Interviewer: A tryptophan sits in a loop of our target, a YARHG domain-containing protein from Candidatus Accumulibacter, and the binder facing it is a nanobody.
The target sequence is MPRPSFFFLASSALIPCVAAPAAPPAGSFGFDWLRPSSARCSVISETALKDFRSCEYHADGTFGLRDPAFACRRNEKSEYLVYESKAACVRNLETMKANAP
The starting nanobody is EVQLQASGGGFVQPGGSLRLSCAASGYTVGDYPMGWFRQAPGKEREFVSAIVEVSEDTTYYADSVKGRFTISRDNSKNTVYLQMNSLRAEDTATYYCAPASARLFSPSYDDKDYWGQGTQVTVSS

Structure prediction before any mutation:
């Protein structure tokens, strides 16, 4: 009779939550792209994650930058772009704030 | 019922200028972030520019158009503009306007119902 070695694989499935990039992990970096002139890159806390209504992952980036990002909606006037690293967050925020007066 | 009408395209020589207009009916341009993207035949949809912060008209540009293109908004006419200067052959595309969103302005997204017919810009030497 074959042993149910799937139970050992289940215990070895140490990162089952990795499969769904439905939300960024806590400790990611983001800014509110709908208000870039006043936004700053900040660490996304677990409390902030609970305030997002939804997140959508963009593996190819958005708005002309290729850094992968989550777009996380808080409400009708607030949506965060969230990045794995501070460097990616700052690069995207600084690009959005770069403008012609 | 919401319609976005892009216009002002045409044929122009390299180094020339065009001004595109995007007139909206069925919603108020000043209440939403707005943007432009373009698509050439056989290529992915490419972000061009957005005006994102409603109260301060903060603007954003793709690197390929910075310094050459200027987005602006006239709320009294419910219209968004794209002033295109120093045009190059690689700017040849159909230009579309749409409400700016991370989904609509991702290169992977393709939903033609949001941006209407677009306007053709052809830059030819």
């Amino acid at each position: 009779m074959p042993r149910p070695s799937f139970f050992f694989l289940a215990s070895s499935a140490l990162i089952p939550c990795v499969a769904a990039p439905a939300a960024p992990p806590a400790g990611s970096f983001g800014f509110d792209w709908l208000r870039p002139s006043s936004a700053r890159c900040s660490v996304i806390s677990e409390t902030a994650l609970k305030d997002f209504r939804s997140c959508e992952y963009h593996a190819d980036g958005t708005f002309g930058l290729r850094d992968p990002a989550f777009a996380c909606r808080r409400n009708e006037k607030s949506e965060y772009l969230v990045y794995e690293s501070k460097a990616a967050c700052v690069r995207n925020l600084e690009t959005m704030k770069a403008n012609a007066p | 019922e919401v319609q976005l009408q892009a216009s002002g395209g045409g044929f122009v020589q390299p180094g020339g200028s065009l001004r595109l207009s995007c007139a909206a009916s069925g919603y108020t341009v000043g209440d939403y972030p707005m943007g432009w993207f373009r698509q050439a035949p056989g290529k992915e949809r490419e972000f061009v520019s957005a005006i994102v912060e409603v109260s301060e008209d903060t603007t954003y540009y793709a690197d390929s158009v910075k310094g050459r293109f200027t987005i602006s908004r006239d709320n009294s006419k419910n219209t968004v503009y794209l002033q295109m200067n120093s045009l190059r052959a690689e700017d040849t595309a159909t230009y579309y306007c749409a409400p700016a969103s991370a989904r609509l302005f991702s290169p992977s997204y393709d939903d033609k119902d949001y941006w209407g017919q677009g306007t053709q810009v052809t830059v030819s030497s």
Numbering runs sequentially along each chain, without an antibody scheme. How does the design meet that tryptophan?

Designer: The target's Trp33 lies against the binder's Val52 in CDR2 and Ala100 in CDR3. Nearby, the target's Pro36 and Ser37 meet CDR2, while its Phe63 meets CDR3 and the framework. All structures and outcomes here are computed, and none has been confirmed by experiment.

Interviewer: The first mutant has leucine in place of Phe105 and glutamine in place of Ser108, both in CDR3. What do the original residues touch?

Designer: Phe105 rests on the target's Phe63 and makes backbone hydrogen bonds to it and Thr62, while Ser108 grazes the target's Asp60. The pair is predicted to be tolerated, with no gain, so the start remains the running best. Leu105 only brushes the target's His58 and Phe63, but Gln108 hydrogen-bonds to the target's Glu56. Losses and gains may cancel.

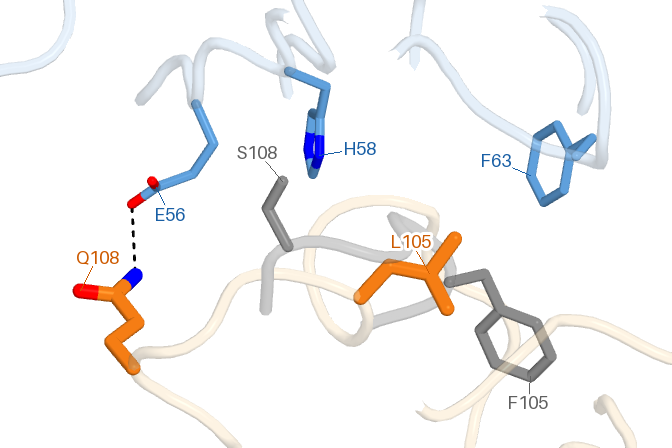
Leucine in place of Phe105 and glutamine in place of Ser108 near the target's Glu56, His58 and Phe63, with the old binder laid onto the new pose, old side chains gray, new ones orange and target residues blue. Throughout, dashed lines are the polar contacts of just the one model drawn; the text goes by what most predictions agree on, which may be fewer bonds.

Interviewer: What about serine in place of the binder's Glu56 and lysine in place of Thr58, in CDR2?

Designer: Glu56 skims the target's Ser37, and Thr58 leans on its Pro36. This mutant is expected to be a stronger binder and becomes the running best. The new residues keep those contacts, and the binder's Glu53 gains a backbone hydrogen bond with the target's Leu34. CDR2 may sit more snugly, though neither mutation can be credited alone.

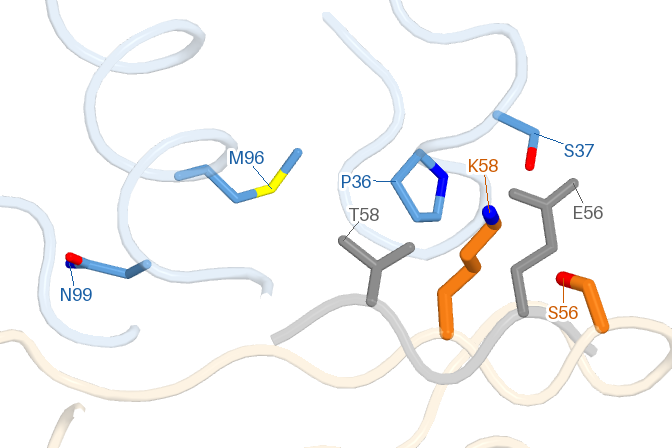
Serine in place of Glu56 and lysine in place of Thr58, with the target's Pro36, Ser37, Met96 and Asn99.

Interviewer: And glycine in place of Asp31 in CDR1, with glutamate in place of Lys58?

Designer: Asp31 lightly touches the target's Lys77, and Lys58 lies on its Pro36. The mutant comes out behind in the prediction. Both contacts persist, but the binder's Tyr32 leaves the target's Lys77, and Glu53 stops packing against the target's Ser37. Either the charge reversal or a looser CDR1 could be responsible.

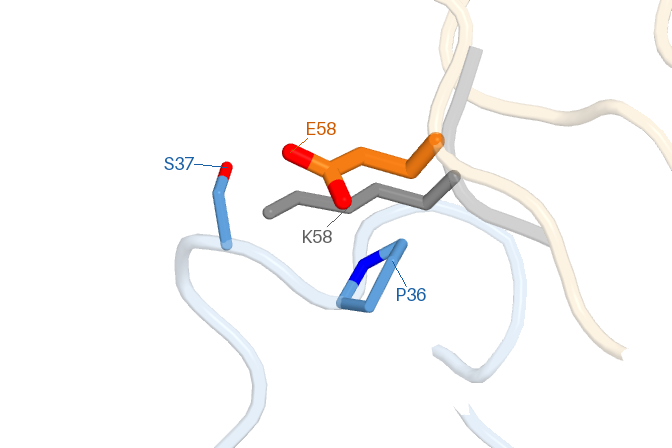
Glutamate in place of Lys58, beside the target's Pro36 and Ser37.

Interviewer: Suppose we have threonine in place of Glu53 and isoleucine in place of Leu104, in CDR3.

Designer: Glu53 lies along the target's Arg35, Pro36 and Ser37, hydrogen-bonding to Leu34 and to both backbone and side chain of Ser37. Leu104 has no stable partner. The result is a poorer predicted binder. Neither new residue holds a contact, and the pose shifts. Threonine is probably too short to reach Ser37, although the isoleucine may contribute.

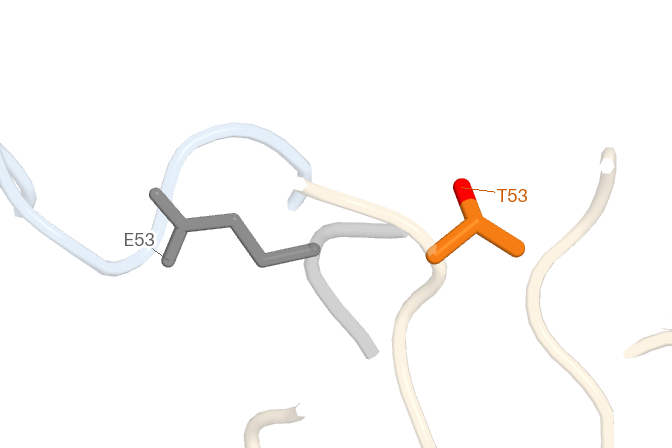
Threonine in place of Glu53, with the old binder laid onto the new pose and no target residue near enough to draw.

Interviewer: How does histidine in place of Lys58 fare?

Designer: Lys58 sits against the target's Pro36. The mutation is predicted to be tolerated, with no advantage, so lysine stays. Histidine covers the same proline, suggesting that another polar side chain can do this job without a full positive charge.

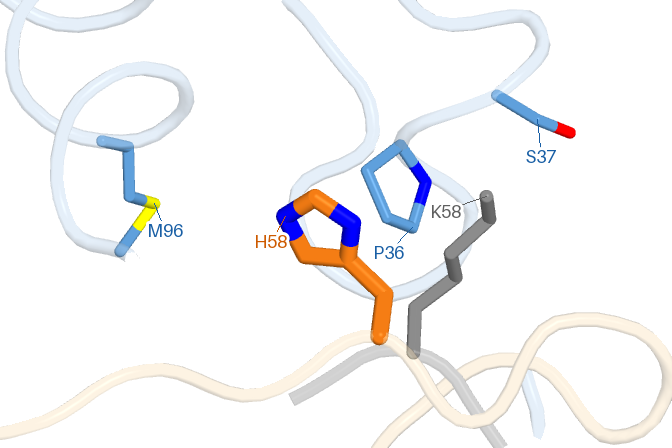
Histidine in place of Lys58, with the target's Pro36, Ser37 and Met96.

Interviewer: In CDR3, what happens with arginine in place of Ser101 and lysine in place of Arg103?

Designer: Ser101 just reaches the target's Glu79, and Arg103 forms a salt bridge with the target's Glu56. The mutant comes out level in the prediction and is not kept. Lys103 loses the bridge. Arg101 lies against the target's Glu79 and Arg73, so its extra contact may be offset by a neighbouring positive charge.

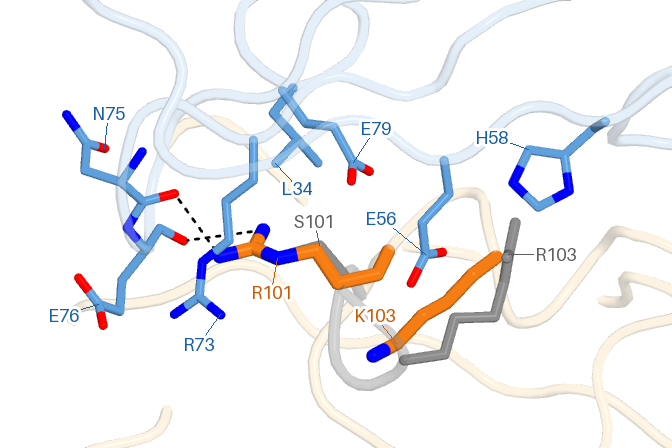
Arginine in place of Ser101 and lysine in place of Arg103, near the target's Glu56, His58, Arg73 and Glu79.

Interviewer: Take threonine in place of Tyr32 in CDR1 and leucine in place of Val52.

Designer: Tyr32 rests on the target's Glu76 and Lys77, and Val52 now lies on its Leu34 and Pro36. This is a better predicted binder and the new running best. Thr32 makes no lasting contact, while Leu52 spans the target's Trp33, Leu34 and Pro36. In the framework, Phe37 reaches the target's Phe63, and Tyr60 and Asp63 engage its Asn99. Leucine plausibly fills the hydrophobic patch better, but the two mutations are not separated.

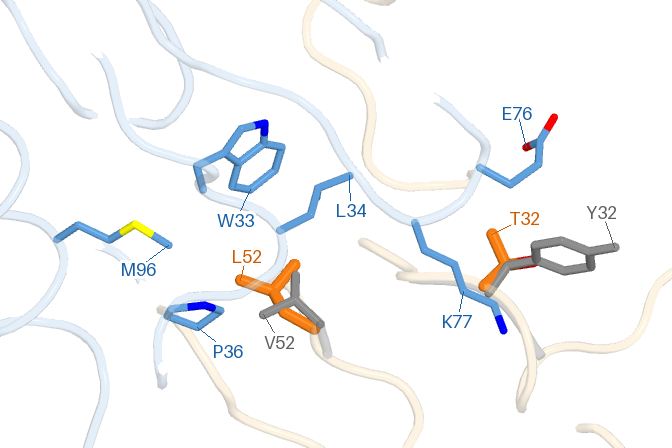
Leucine in place of Val52 and threonine in place of Tyr32, with the target's Trp33, Leu34, Pro36, Glu76 and Lys77.

Interviewer: What does valine in place of Ala50, in CDR2, do?

Designer: Ala50 makes glancing contact with the target's Trp33. The mutation is predicted to be severely damaging. Valine finds no steady partner and the pose moves, taking Phe37 off the target's Phe63 and Glu53 off its Arg35 and Pro36. There seems to be no room for a branched side chain here.

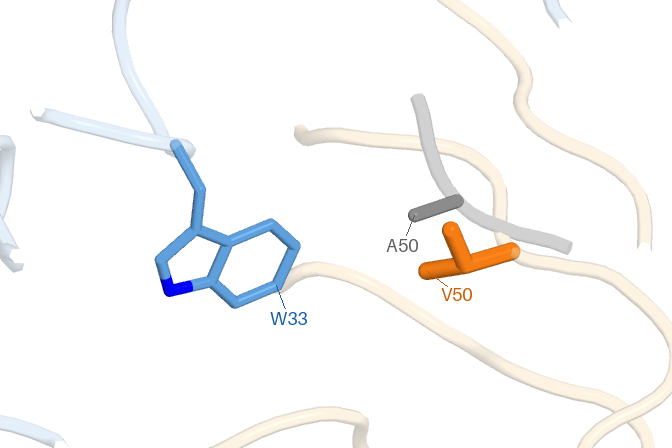
Valine in place of Ala50, beside the target's Trp33.

Interviewer: Consider aspartate in place of Val54 in CDR2, with methionine in place of Ser101.

Designer: Val54 lies against the target's Lys77, and Ser101 now hydrogen-bonds to its Arg73 and Glu79. The mutant is expected to be a much weaker binder. No reliable pose emerges, so there are no contacts to explain it. Methionine cannot replace serine's hydroxyl, and aspartate removes a nonpolar surface; either could matter.

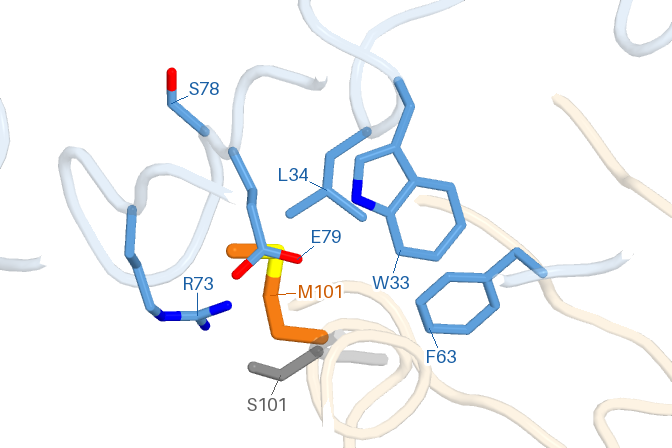
Methionine in place of Ser101, laid onto the earlier design's pose, near the target's Trp33, Arg73 and Glu79.

Interviewer: And leucine in place of Lys58?

Designer: The lysine still lies on the target's Pro36. This mutant comes out far behind in the prediction. Leucine touches the target's Pro36 and Ser37, while the binder's Phe37 loses the target's Phe63. Those changes hardly explain so large a drop. Since histidine serves as well as lysine, the position may prefer a polar group.

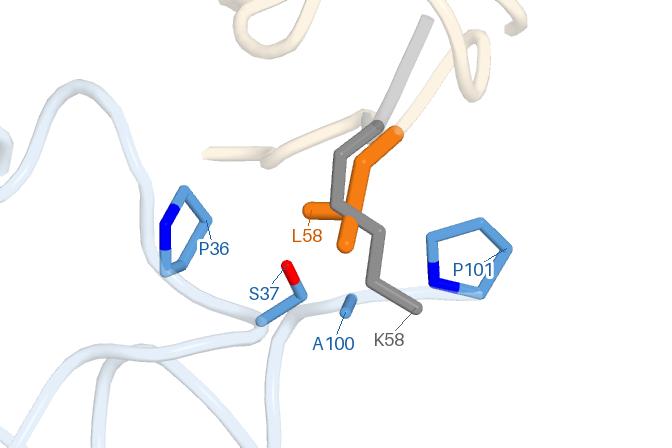
Leucine in place of Lys58, with the target's Pro36, Ser37, Ala100 and Pro101.

Interviewer: What of valine in place of Pro33 in CDR1, with methionine in place of Glu53?

Designer: Pro33 nestles against the target's Leu34 and Lys77, and Glu53 is hydrogen-bonded to its Leu34 and Ser37. The mutant is a far poorer predicted binder, and its placement is uncertain. Methionine has roughly glutamate's reach but no carboxylate to hold Ser37, and losing proline may also loosen CDR1.

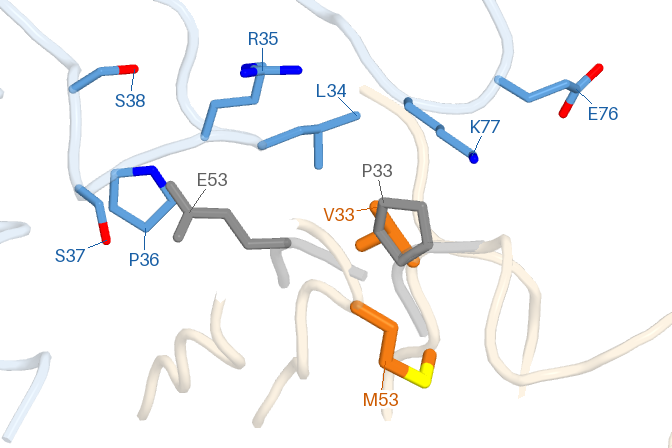
Methionine in place of Glu53 and valine in place of Pro33, laid onto the earlier design's pose, with the target's Leu34, Pro36, Ser37 and Lys77.

Interviewer: How about phenylalanine in place of Leu52 and valine in place of Ala102, in CDR3?

Designer: Leu52 covers the target's Trp33, Leu34 and Pro36. Ala102 touches the target's His58 and Phe63, with a backbone hydrogen bond to its Glu79. Together the mutations are predicted to be highly damaging, and no trustworthy pose results. Both add bulk at close contacts, so crowding at one or both is a reasonable guess.

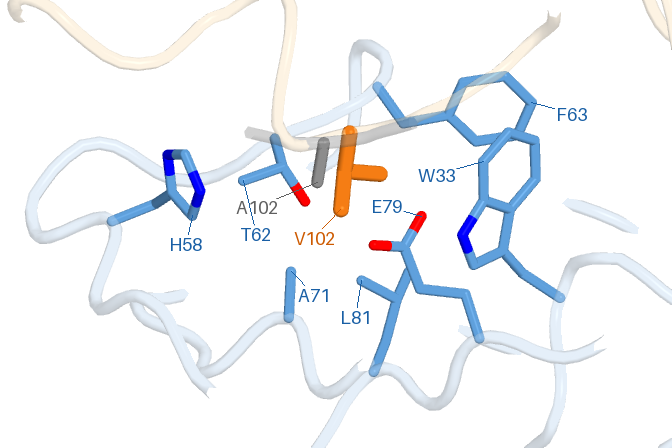
Valine in place of Ala102, near the target's Trp33, His58, Phe63 and Glu79.

Interviewer: What happens with glycine in place of Phe105?

Designer: Phe105 rests on the target's Phe63. Removing its ring is predicted to be advantageous, and this mutant becomes the running best. Glycine holds no contact itself, but the framework's Phe47 gains the target's Trp33, Tyr61 makes a backbone hydrogen bond to the target's Asn99, and Arg103 bonds to the target's Ser54. Ser101 and Ala102 lose their bonds to the target's Glu79. A more flexible, less bulky CDR3 may let the framework settle closer, which leucine at this position might not allow as fully.

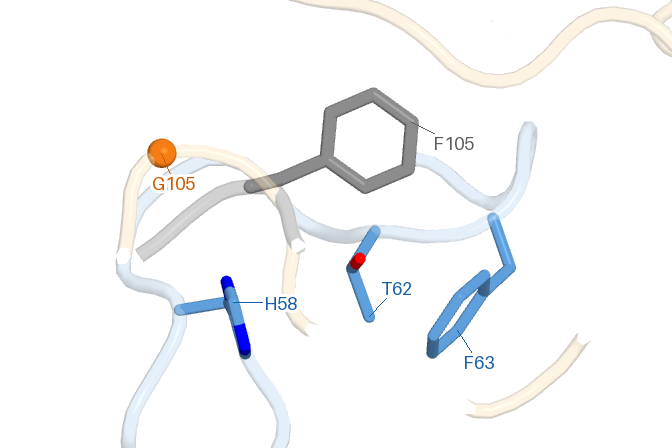
Glycine in place of Phe105, with the target's His58, Thr62 and Phe63.

Interviewer: And asparagine in place of Leu104, next door?

Designer: Leu104 now lies on the target's Phe63. The mutant is expected to be a weaker binder. Asparagine loses that contact and the pose shifts. CDR3 gains backbone hydrogen bonds to the target's Thr62 and Phe63, but Phe47 leaves the target's Trp33 and Glu53 loses its bond to the backbone of the target's Ser37. A nonpolar side chain probably suits the aromatic ring better.

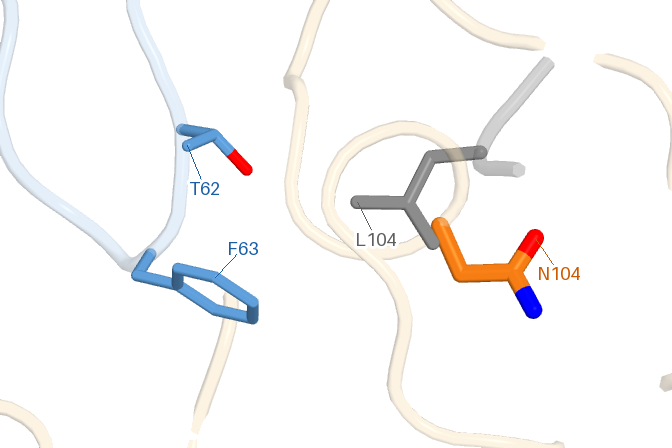
Asparagine in place of Leu104, near the target's Thr62 and Phe63.

Interviewer: What about tryptophan in place of Tyr109, in CDR3?

Designer: Tyr109 has no consistent contact with the target. The prediction puts this mutant neither ahead nor behind, so tyrosine stays. Tryptophan lies against the target's Arg53 and Arg73, a pairing that suits an aromatic ring, but Leu104 comes off the target's Phe63. One contact seems to be traded for another.

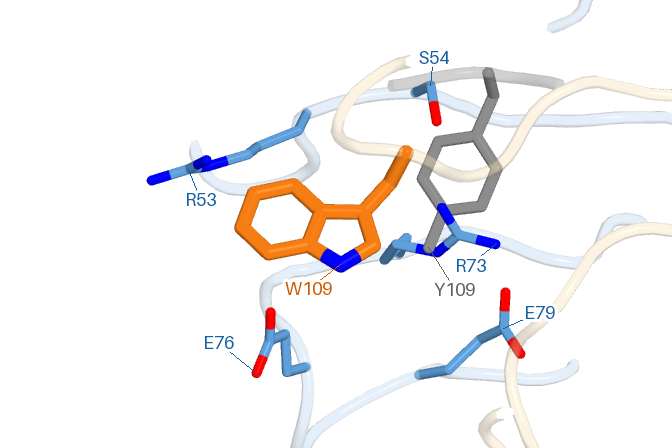
Tryptophan in place of Tyr109, with the target's Arg53, Arg73 and Glu79.

Interviewer: And arginine in place of the binder's Glu53?

Designer: Glu53 runs along the target's Arg35, Pro36 and Ser37, hydrogen-bonding to the serine. The mutant comes out far behind in the prediction. Arginine turns to the target's Lys77 and the backbone of its Glu76, the pose shifts, and Phe47 loses the target's Trp33. As with the threonine and methionine mutants, the likely trouble is the missing carboxylate, and here one mutation suffices.

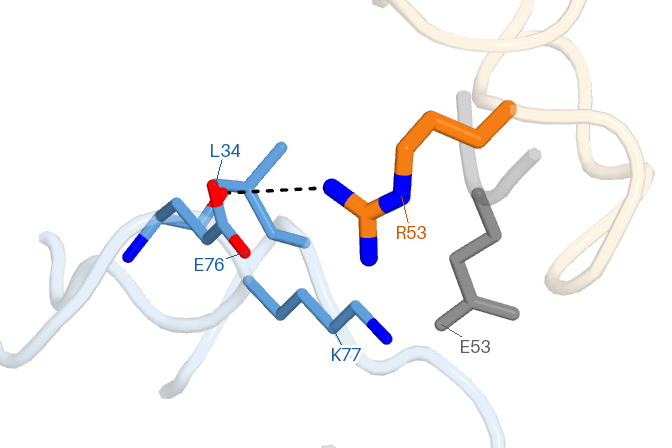
Arginine in place of Glu53, with the old binder laid onto the new pose, near the target's Leu34, Glu76 and Lys77.

Interviewer: Which design is best overall?

Designer: It carries threonine in place of Tyr32, leucine in place of Val52, serine in place of Glu56, lysine in place of Thr58 and glycine in place of Phe105. It is a far better predicted binder than the start, with a confidently modelled interface.
Its sequence is EVQLQASGGGFVQPGGSLRLSCAASGYTVGDTPMGWFRQAPGKEREFVSAILEVSSDKTYYADSVKGRFTISRDNSKNTVYLQMNSLRAEDTATYYCAPASARLGSPSYDDKDYWGQGTQVTVSS

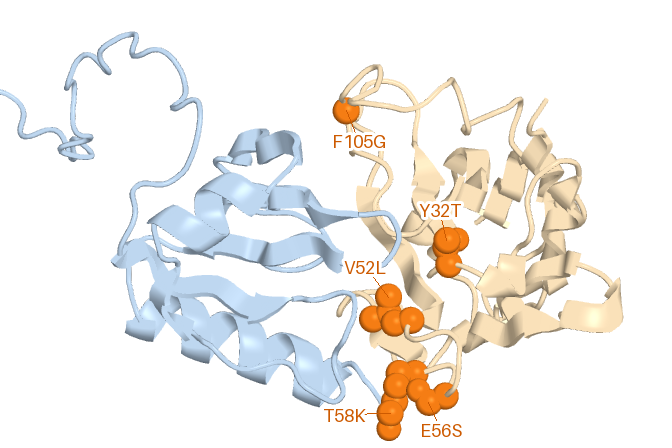
The whole final complex, with the target pale blue, the binder pale orange and side chains that differ from the start as orange spheres.

Interviewer: So what does this target want from a binder?

Designer: The predictions favor hydrophobic cover for its Trp33, Leu34, Pro36 and Phe63, supplied by the binder's Pro33, Leu52, Ala100 and Leu104 and the framework's Phe37, Phe47 and Tyr60. They favor glutamate at binder position 53 to hold the target's Ser37, lysine or histidine at 58, alanine at 50 and glycine at 105. The binder's Tyr61, Asp63 and Lys66 hydrogen-bond to the target's Asn99, and Arg103 pairs with the target's Glu56 and Glu79, though earlier designs lose the Glu56 bridge without evident cost.

They disfavor valine at binder position 50, arginine at 53, leucine at 58 and asparagine at 104. Extra bulk at 52 and 102, glutamate at 58, aspartate at 54, methionine at 101 and valine at 33 also look risky, although each appears only alongside another mutation.